Fitting an antibody to a DUF2384 domain

How does an antibody hold a surface that is both greasy and charged? The site considered here, on a DUF2384 domain-containing protein from Alphaproteobacteria, places leucine, isoleucine and tryptophan side chains near an arginine-bearing loop and a chain end of glutamate and arginine. Nonpolar groups favor burial, while charged ones need partners to replace the water they lose.

The target sequence is: MPHDPMPEDHASLAEPALRLFFKIATLWSMTEAEQFGALGISSQTTLQHWRTGRMYGFGEDQLQRVSYVLGIYKAINTLLPDPIRADQWIRRPNSAPLFRGRSAIDLIASGSLTDLAAVRHYLDAQLER

The starting antibody Fv is: VH: QVQLVQSGAEVKKPGASVKVSCKASGYTFDDHAMHWVRQAPGQRPEWMGWIGEDSEFVKYSQKFQDRVNLTRDTSASTVFMELINLRFEDTAIYYCIRLLDDGPWGQGTLVTVSS VL: EIVLTQSPLSLPVTLGQPASISCRSSQDLLDSDGDSYLNWFQQRPGQSPRRLIYKASNRASGVPDRFSGSGSGTDFTLRISRVEAEDIGVYYCMQSIEMPFTFGQGTRLEIK

Backbone model:
């Protein structure tokens, strides 16, 4: 089903958040397929429109996904002060139960909002605060 | 129930180093972080650093950053805190702690720095 | 670093009477998740500290209900509704919102 119309106060956040997503995608060297999975889309045309700021089809689901990606980026840069190591961490195989030998990017780009949330929560749990 | 058991007391001379172990049981060790705190006689506890479930996640207090090293042996469910170039003011009880669940502390390891 | 200031530093009380300990933070401990990251620990003589309260008001498992925590942001209170002999010791607040985690000076609770 199409997403419900985005509330006006969330819409003002969408374009800035999406711009940050694309910067992170560059830093993480995300493929187009990985960006599709992370954003929960399947259309190259939609992706290109969003790159140019044309936001039609961007809904609450997408804003939530982008918010998780931004949060994951912030969390890993807090945990690993070296930005190069932080940017590389997402591709390293991880034997923790959540990952089962997959990397974080495999979950981030799976298409599943639950997997995005799980990666975010995994990183929060590392701090134990 | 999580239990944290630390290695025994140590007496060291200034300039030496000490390595304190902390063995965890009662949960999957590699799922959990570990913090290190010390408490000098009559003083408040002082946070030294933390190591994550993934050993690449390590952070130290700036005060100790040049002298402390935290490592993990997941196969032995053990975390190690090494403090080098010991000074008299490093005399303290050193604790490993976990902040999730009931927040258990190890029993403490007294390190005495004496000439 | 975030500075925590406890008061009083020495607290003589009569058995069965209430006790309150204050902790003030130099910075806001409220996170965007809605939780205030302030802990209370009890250290009995000769023992390791144990956690009483986490996230300002949540009692840790096994802690008697005579212990309660309150406050948010920068001002926090630990309350013991009726002090018992086993409550003798030093009480510390600790913030866990950002590293390095920091402790208050401690409050020594003594029975008159």
């Amino acid at each position: 089903m199409p997403h419900d119309p985005m509330p006006e106060d969330h819409a003002s956040l969408a374009e800035p958040a999406l711009r940050l997503f694309f910067k992170i995608a560059t830093l993480w060297s995300m493929t187009e397929a990985e960006q599709f999975g992370a954003l929960g889309i399947s259309s190259q045309t939609t992706l290109q429109h969003w790159r140019t700021g044309r936001m039609y089809g961007f809904g609450e689901d997408q804003l939530q996904r982008v918010s998780y990606v931004l949060g994951i980026y912030k969390a890993i840069n807090t945990l690993l002060p070296d930005p190069i190591r932080a940017d590389q961490w997402i591709r390293r195989p991880n034997s923790a139960p959540l990952f089962r030998g997959r990397s974080a990017i495999d979950l981030i780009a799976s298409g599943s909002l639950t997997d995005l949330a799980a990666v975010r929560h995994y990183l929060d749990a590392q701090l134990e605060r | 129930q999580v239990q944290l058991v630390q290695s025994g007391a140590e007496v060291k001379k200034p300039g030496a180093s000490v390595k304190v172990s902390c063995k965890a049981s009662g949960y999957t060790f590699d799922d959990h972080a570990m913090h290190w705190v010390r408490q000098a006689p009559g003083q408040r506890p002082e946070w030294m650093g933390w190591i994550g479930e993934d050993s690449e996640f390590v952070k130290y207090s700036q005060k100790f950053q040049d002298r402390v090293n935290l490592t993990r042996d997941t196969s032995a469910s053990t975390v190690f805190m090494e403090l080098i170039n010991l000074r008299f003011e490093d005399t303290a009880i050193y604790y490993c702690i976990r902040l999730l669940d009931d927040g258990p502390w190890g029993q403490g390891t007294l390190v005495t720095v004496s000439s | 670093e975030i500075v925590l200031t406890q008061s009083p530093l020495s607290l003589p009380v009569t058995l069965g009477q209430p006790a309150s300990i204050s902790c003030r933070s130099s910075q806001d401990l409220l996170d965007s998740d809605g939780d205030s990251y302030l802990n209370w620990f009890q250290q009995r003589p000769g023992q390791s500290p144990r956690r009483l309260i986490y996230k300002a008001s949540n009692r840790a498992s096994g802690v008697p209900d005579r212990f309660s925590g309150s406050g948010s942001g920068t001002d926090f209170t630990l309350r013991i509704s009726r002090v018992e002999a086993e409550d003798i010791g030093v009480y510390y607040c600790m913030q866990s919102i950002e590293m390095p985690f920091t402790f208050g000076q401690g409050t020594r609770l003594e029975i008159k």

All structures and binding effects here are computed, and would need experiments to confirm them. Numbering is sequential along each chain. Antibody residues are marked VH or VL, and unmarked residues belong to the target. Each candidate is built from, and compared with, the working design, the best one so far.

The first candidate, VL Y37F, underperforms in silico. VL Tyr37, in CDR-L1, lies against Arg129 at the end of the target chain. Phenylalanine keeps the ring without the hydroxyl, and the complex can no longer be placed reliably. This charged neighborhood may suit the more polar ring, although no hydrogen bond from the hydroxyl is evident.

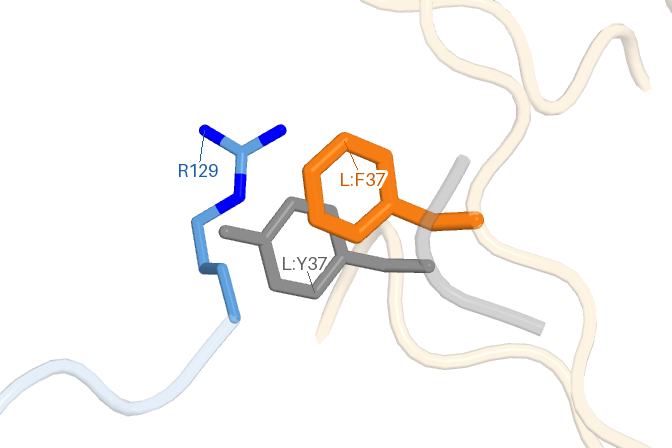
VL Y37F beside Arg129, with the old side chain gray, the new one orange and target residues blue. Throughout, dashed lines are the polar contacts of just the one model drawn; the description keeps to bonds found in a majority of the models.

Pairing VH H35K with VL S96Q is predicted to be deleterious. VH His35 in CDR-H1 hydrogen bonds to the backbone of Glu128, while VL Ser96 in CDR-L3 bonds to the backbone of Arg129 and rests against that residue. Longer side chains may overshoot these partners, but the new binding mode is uncertain and neither substitution can be blamed alone.

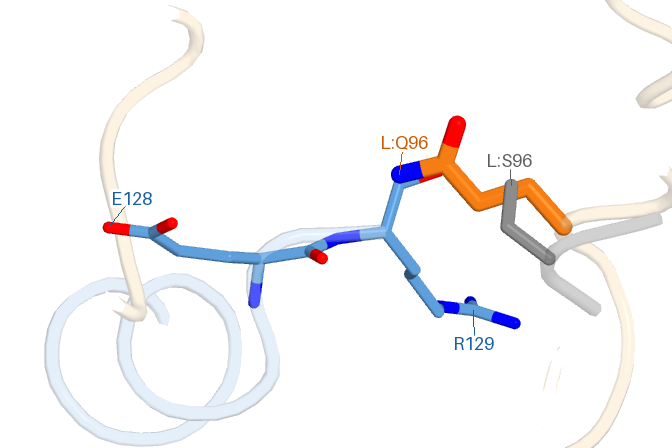
VL S96Q near Glu128 and Arg129, overlaid on the earlier pose.

With VH F57I, predicted binding is weaker. VH Phe57, in CDR-H2, nestles among Ile76, Leu79, Leu80, Trp89, Leu123 and Gln126, a largely nonpolar patch on the helices. No dependable pose emerges with isoleucine. It is also hydrophobic, so the likely issue is shape: a small, branched side chain cannot cover the same surface as a flat ring.

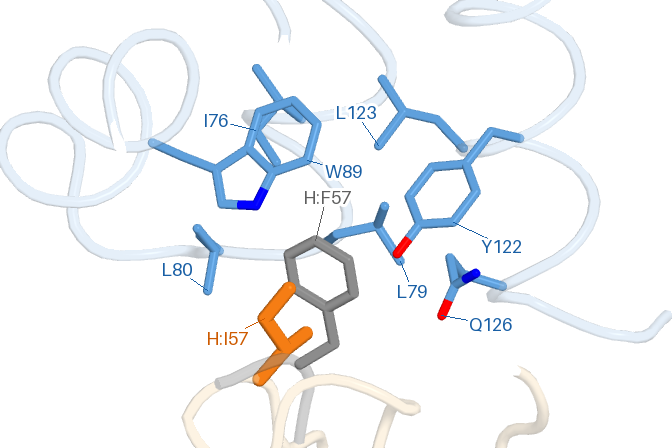
VH F57I with Ile76, Leu79, Leu80 and Trp89, overlaid on the earlier pose.

VH E56G together with VH F57I comes out behind in the prediction, with an unresolved binding mode. Besides the ring, this removes the salt bridge from VH Glu56 to Arg92, at a position whose backbone also bonds to Arg85. Since isoleucine is unfavorable by itself, the glycine's effect is unclear.

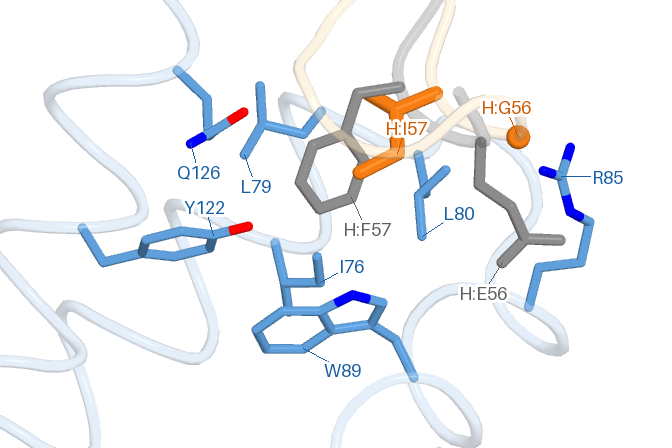
VH E56G and F57I near Leu80, Arg85 and Trp89, overlaid on the earlier pose.

VH D31G outperforms the starting antibody in silico and enters the working design. Neither aspartate nor glycine makes a lasting target contact from this CDR-H1 position, so contacts do not explain the gain. Removing a charge or freeing the backbone might help.

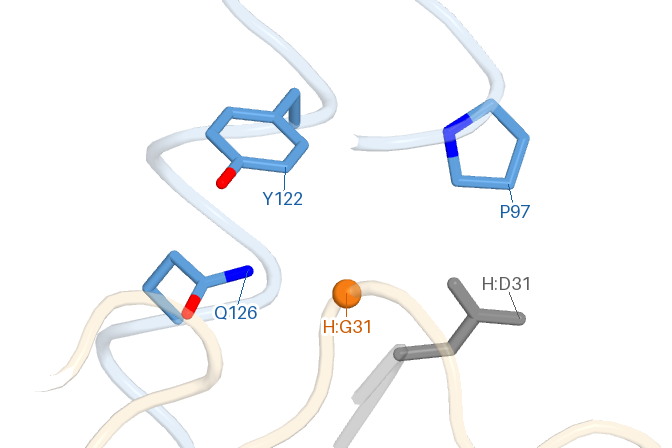
VH D31G with Pro97, Tyr122 and Gln126.

Predicted binding is much weaker for VH L99R with VL F101Y. VH Leu99 in CDR-H3 touches Glu128 and bonds to it through its own backbone, and VL Phe101 in CDR-L3 leans on Arg129. An arginine might seem a good match for the glutamate, but it also adds positive charge near Arg129, while the tyrosine hydroxyl needs room. Without a trustworthy pose, either remains a possible cause.

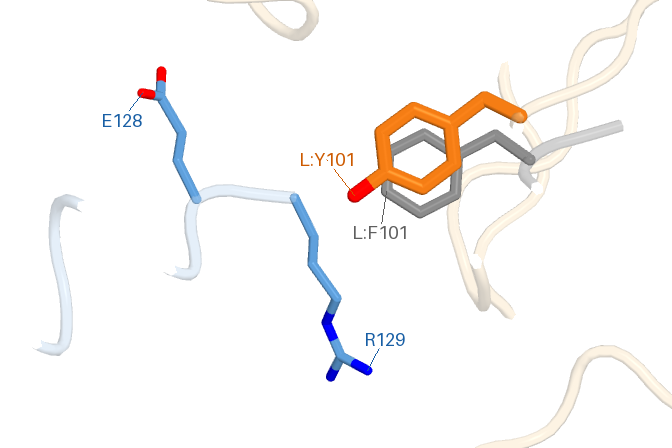
VL F101Y with Glu128 and Arg129.

The combination of VH F57L and VL D31N falls far behind in the prediction. Leucine replaces the ring in the nonpolar patch, and neutral asparagine cannot keep the salt bridge from VL Asp31 in CDR-L1 to Arg129. The antibody finds no well-defined position, plausibly because both areas are disturbed.

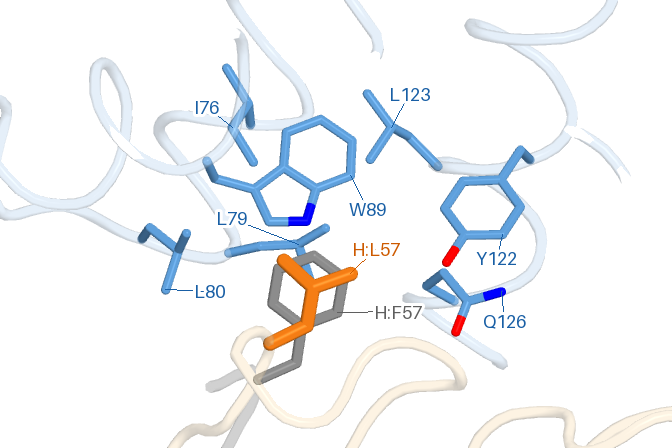
VH F57L with Ile76, Leu79, Leu80 and Trp89.

VH E56G with VH F57L is predicted to be strongly deleterious. In the working design VH Glu56 pairs with both Arg85 and Arg92, which glycine cannot do. Giving up those charge pairs and the neighboring ring may leave CDR-H2 with too little to hold, though the resulting pose is too uncertain to tell.

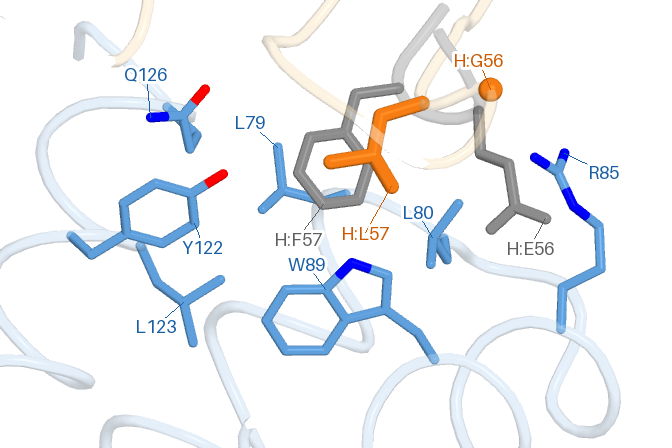
VH E56G and F57L with Leu80, Arg85 and Trp89.

VH A33G plus VH F57L also underperforms by a wide margin in silico, again without a reliable pose. Glycine removes the CDR-H1 methyl group that touches Glu128. Leucine at VH 57 is never tested alone, but its presence in each of these poorly scoring pairs suggests that it is an inadequate stand-in for the ring.

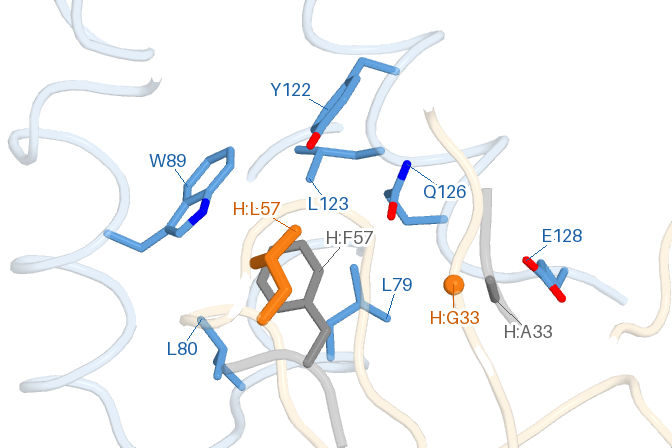
VH A33G and F57L with Leu79, Trp89, Gln126 and Glu128.

VH D54G with VH S55D comes out ahead in the prediction, and both are kept. In CDR-H2, VH Asp54 gives up a salt bridge to Arg92, the glycine only grazes Tyr122, and VH 55 has no persistent contact before or after. The gains appear nearby: VH Ala33 meets Gln126, and VH Glu53 reaches Ala96 and now bonds to Tyr122 through its backbone instead of its side chain. The pair may let the loop settle more comfortably, enough to outweigh the lost salt bridge.

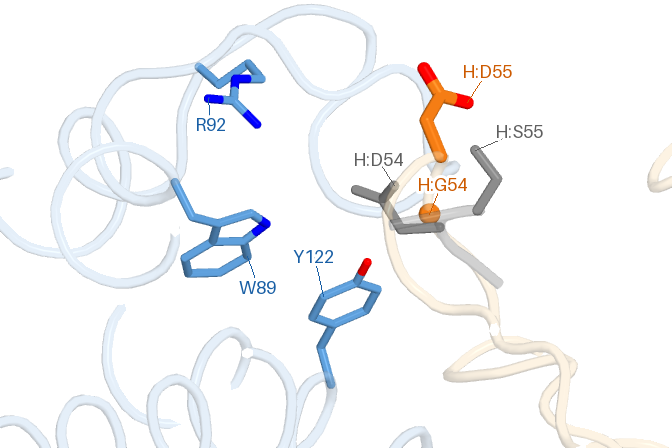
VH D54G and S55D with Trp89, Arg92 and Tyr122.

Combining VH E56Y and VH L100G is predicted to be beneficial, and both join the working design. VH Glu56 had touched Leu80 and formed a salt bridge with Arg92. The tyrosine instead spreads across Trp89, Arg92, Pro93 and Asn94 and hydrogen bonds to the Pro93 backbone, a natural use for a ring with a polar tip.

In CDR-H3, VH Leu100 had pressed against Glu128, which the glycine hardly reaches. Glu128 also loses some contact with VH Ala33, VH Arg98 and VH Leu99, but now rests against VH His32 and hydrogen bonds to it. The backbone of VH Gly31 picks up Gln126. Either substitution, or both, could account for the gain.

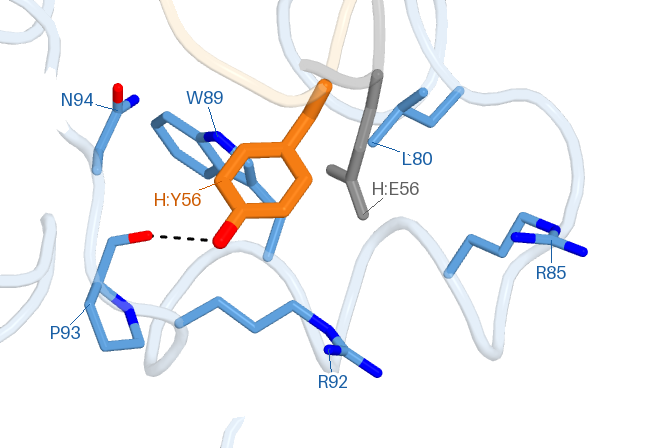
VH E56Y with Trp89, Arg92, Pro93 and Asn94.

VH H32L with VH G100R comes out far behind in the prediction. The histidine's contacts with Ala125 and Glu128 vanish, and leucine finds no stable partner. The antibody adopts another pose, where the arginine bonds to Tyr73 and Asn77, touches Pro83 and pairs with Asp87. Losing a polar partner for Glu128 while adding bulk beside it may dislodge the original arrangement, and the new contacts do not compensate.

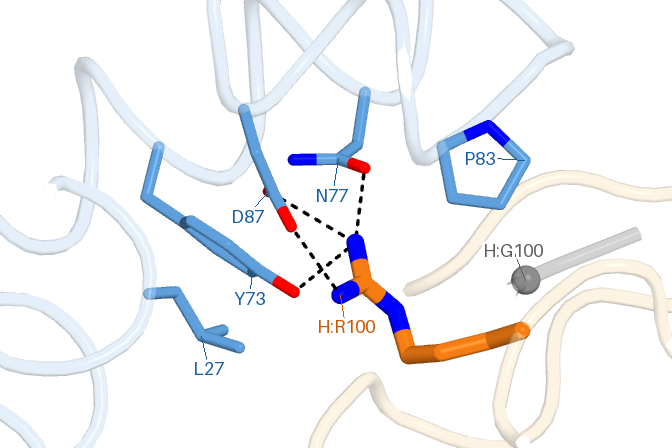
VH G100R with Tyr73, Asn77, Pro83 and Asp87, the old binder overlaid on the new pose.

For VH A33S with VH D55F, predicted binding is far weaker. In the working design, VH Ala33 touches Gln126 and shares a backbone hydrogen bond with Ala125, while VH Asp55 now bonds to the side chain and backbone of Ser95. The candidate docks differently, with the serine unengaged and the phenylalanine against Ile24, Leu70 and Tyr73. The added ring may favor that other greasy surface, although the serine could contribute to the shift.

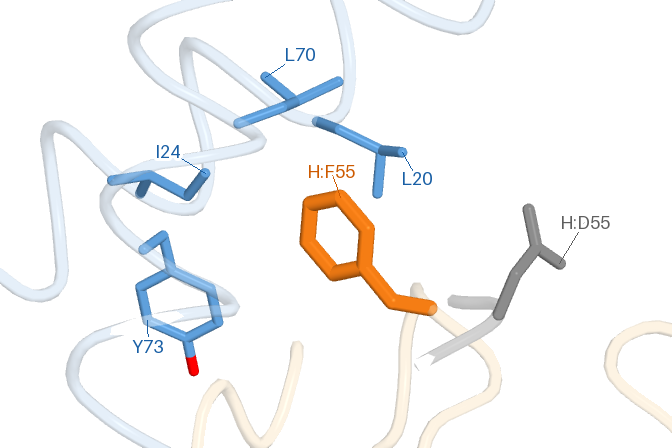
VH D55F with Ile24, Leu70 and Tyr73, the old binder overlaid on the new pose.

VH R98L with VL D31Q underperforms in silico. VH Arg98 in CDR-H3 forms a salt bridge with Glu128, and VL Asp31 pairs with Lys74 and Arg129. Their neutral replacements do little: leucine has no regular contact and glutamine just brushes Arg129. VH Tyr56 gains a backbone bond to Arg85 but loses Asn94, and VH His32 and VH Ala33 lose contacts too. The charge pairs probably help seat the target's tail.

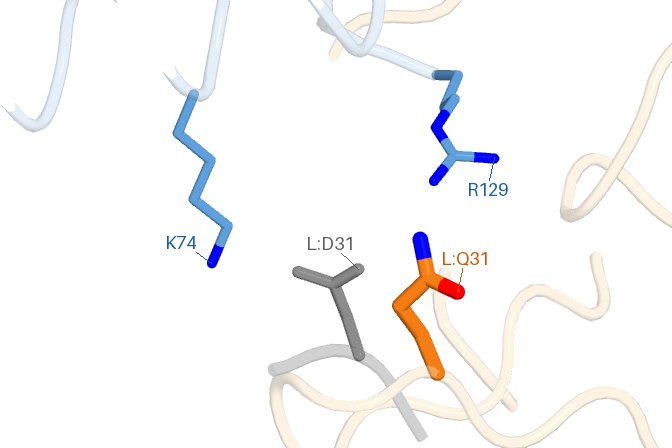
VL D31Q with Lys74 and Arg129.

VH Y56E alongside VH F57I is predicted to be strongly deleterious. Glutamate restores the Arg92 salt bridge and a backbone bond to Arg85, but gives up the tyrosine's contacts with Trp89, Pro93 and Asn94. Isoleucine only skims Trp89 and Tyr122, leaving most of the phenylalanine's patch untouched, and the VH Ala33 bond to Ala125 is lost. This fits the idea that isoleucine underfills the patch, though the reversion may add to the loss.

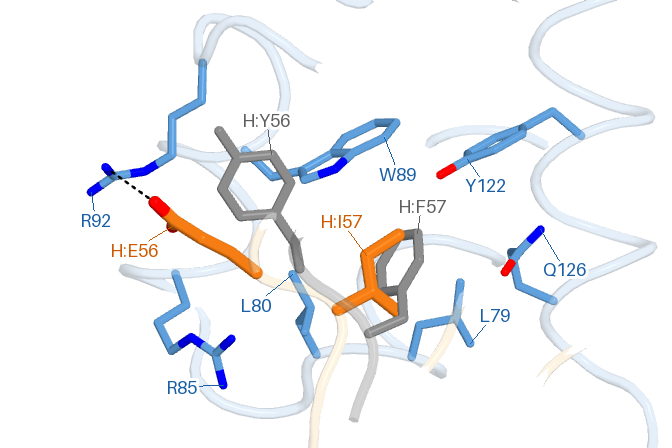
VH Y56E and F57I with Leu79, Leu80, Trp89 and Arg92.

The best design overall carries VH D31G, D54G, S55D, E56Y and L100G, with VL unchanged. It far outperforms the starting antibody in silico, and its interface is modelled with confidence.

Its sequence is: VH: QVQLVQSGAEVKKPGASVKVSCKASGYTFDGHAMHWVRQAPGQRPEWMGWIGEGDYFVKYSQKFQDRVNLTRDTSASTVFMELINLRFEDTAIYYCIRLGDDGPWGQGTLVTVSS VL: EIVLTQSPLSLPVTLGQPASISCRSSQDLLDSDGDSYLNWFQQRPGQSPRRLIYKASNRASGVPDRFSGSGSGTDFTLRISRVEAEDIGVYYCMQSIEMPFTFGQGTRLEIK

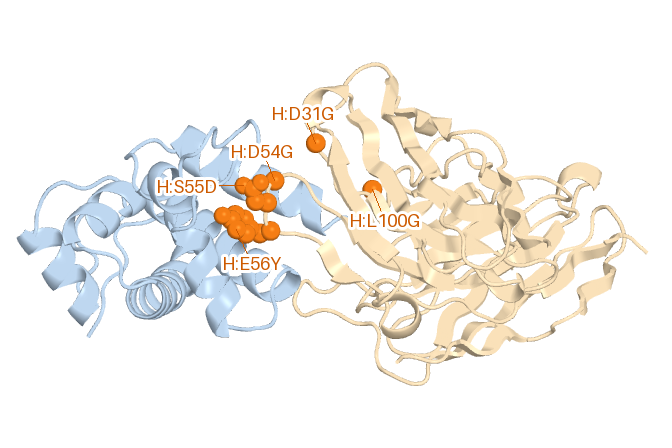
The final complex, with the target pale blue, the antibody pale orange and side chains that differ from the start as orange spheres.

For this target, the predictions favor an aromatic core in CDR-H2. Phenylalanine at VH 57 covers the patch around Ile76, Leu79, Leu80, Trp89 and Leu123, with VH Trp50 also on Leu79. Tyrosine at VH 56 extends along the Arg92 loop, and aspartate at VH 55 supplies a polar partner for Ser95. Glycine is favored at VH 31, and at VH 54 and VH 100 in combination with their accompanying substitutions.

At the target's tail, the predictions favor matched charges and hydrogen bonds: VH Arg98 and VH His32 for Glu128, VL Asp31 for Lys74 and Arg129, and VL Tyr37 and a small VL Ser96 around Arg129, with VH Ala33 against Ala125 and Gln126. They argue against aliphatic replacements at VH 57 and against removing the VL Tyr37 hydroxyl. On the less direct evidence of paired substitutions, they also discourage neutralizing the tail's charged partners, placing arginine at VH 99 or VH 100, and adding a greasy ring at VH 55.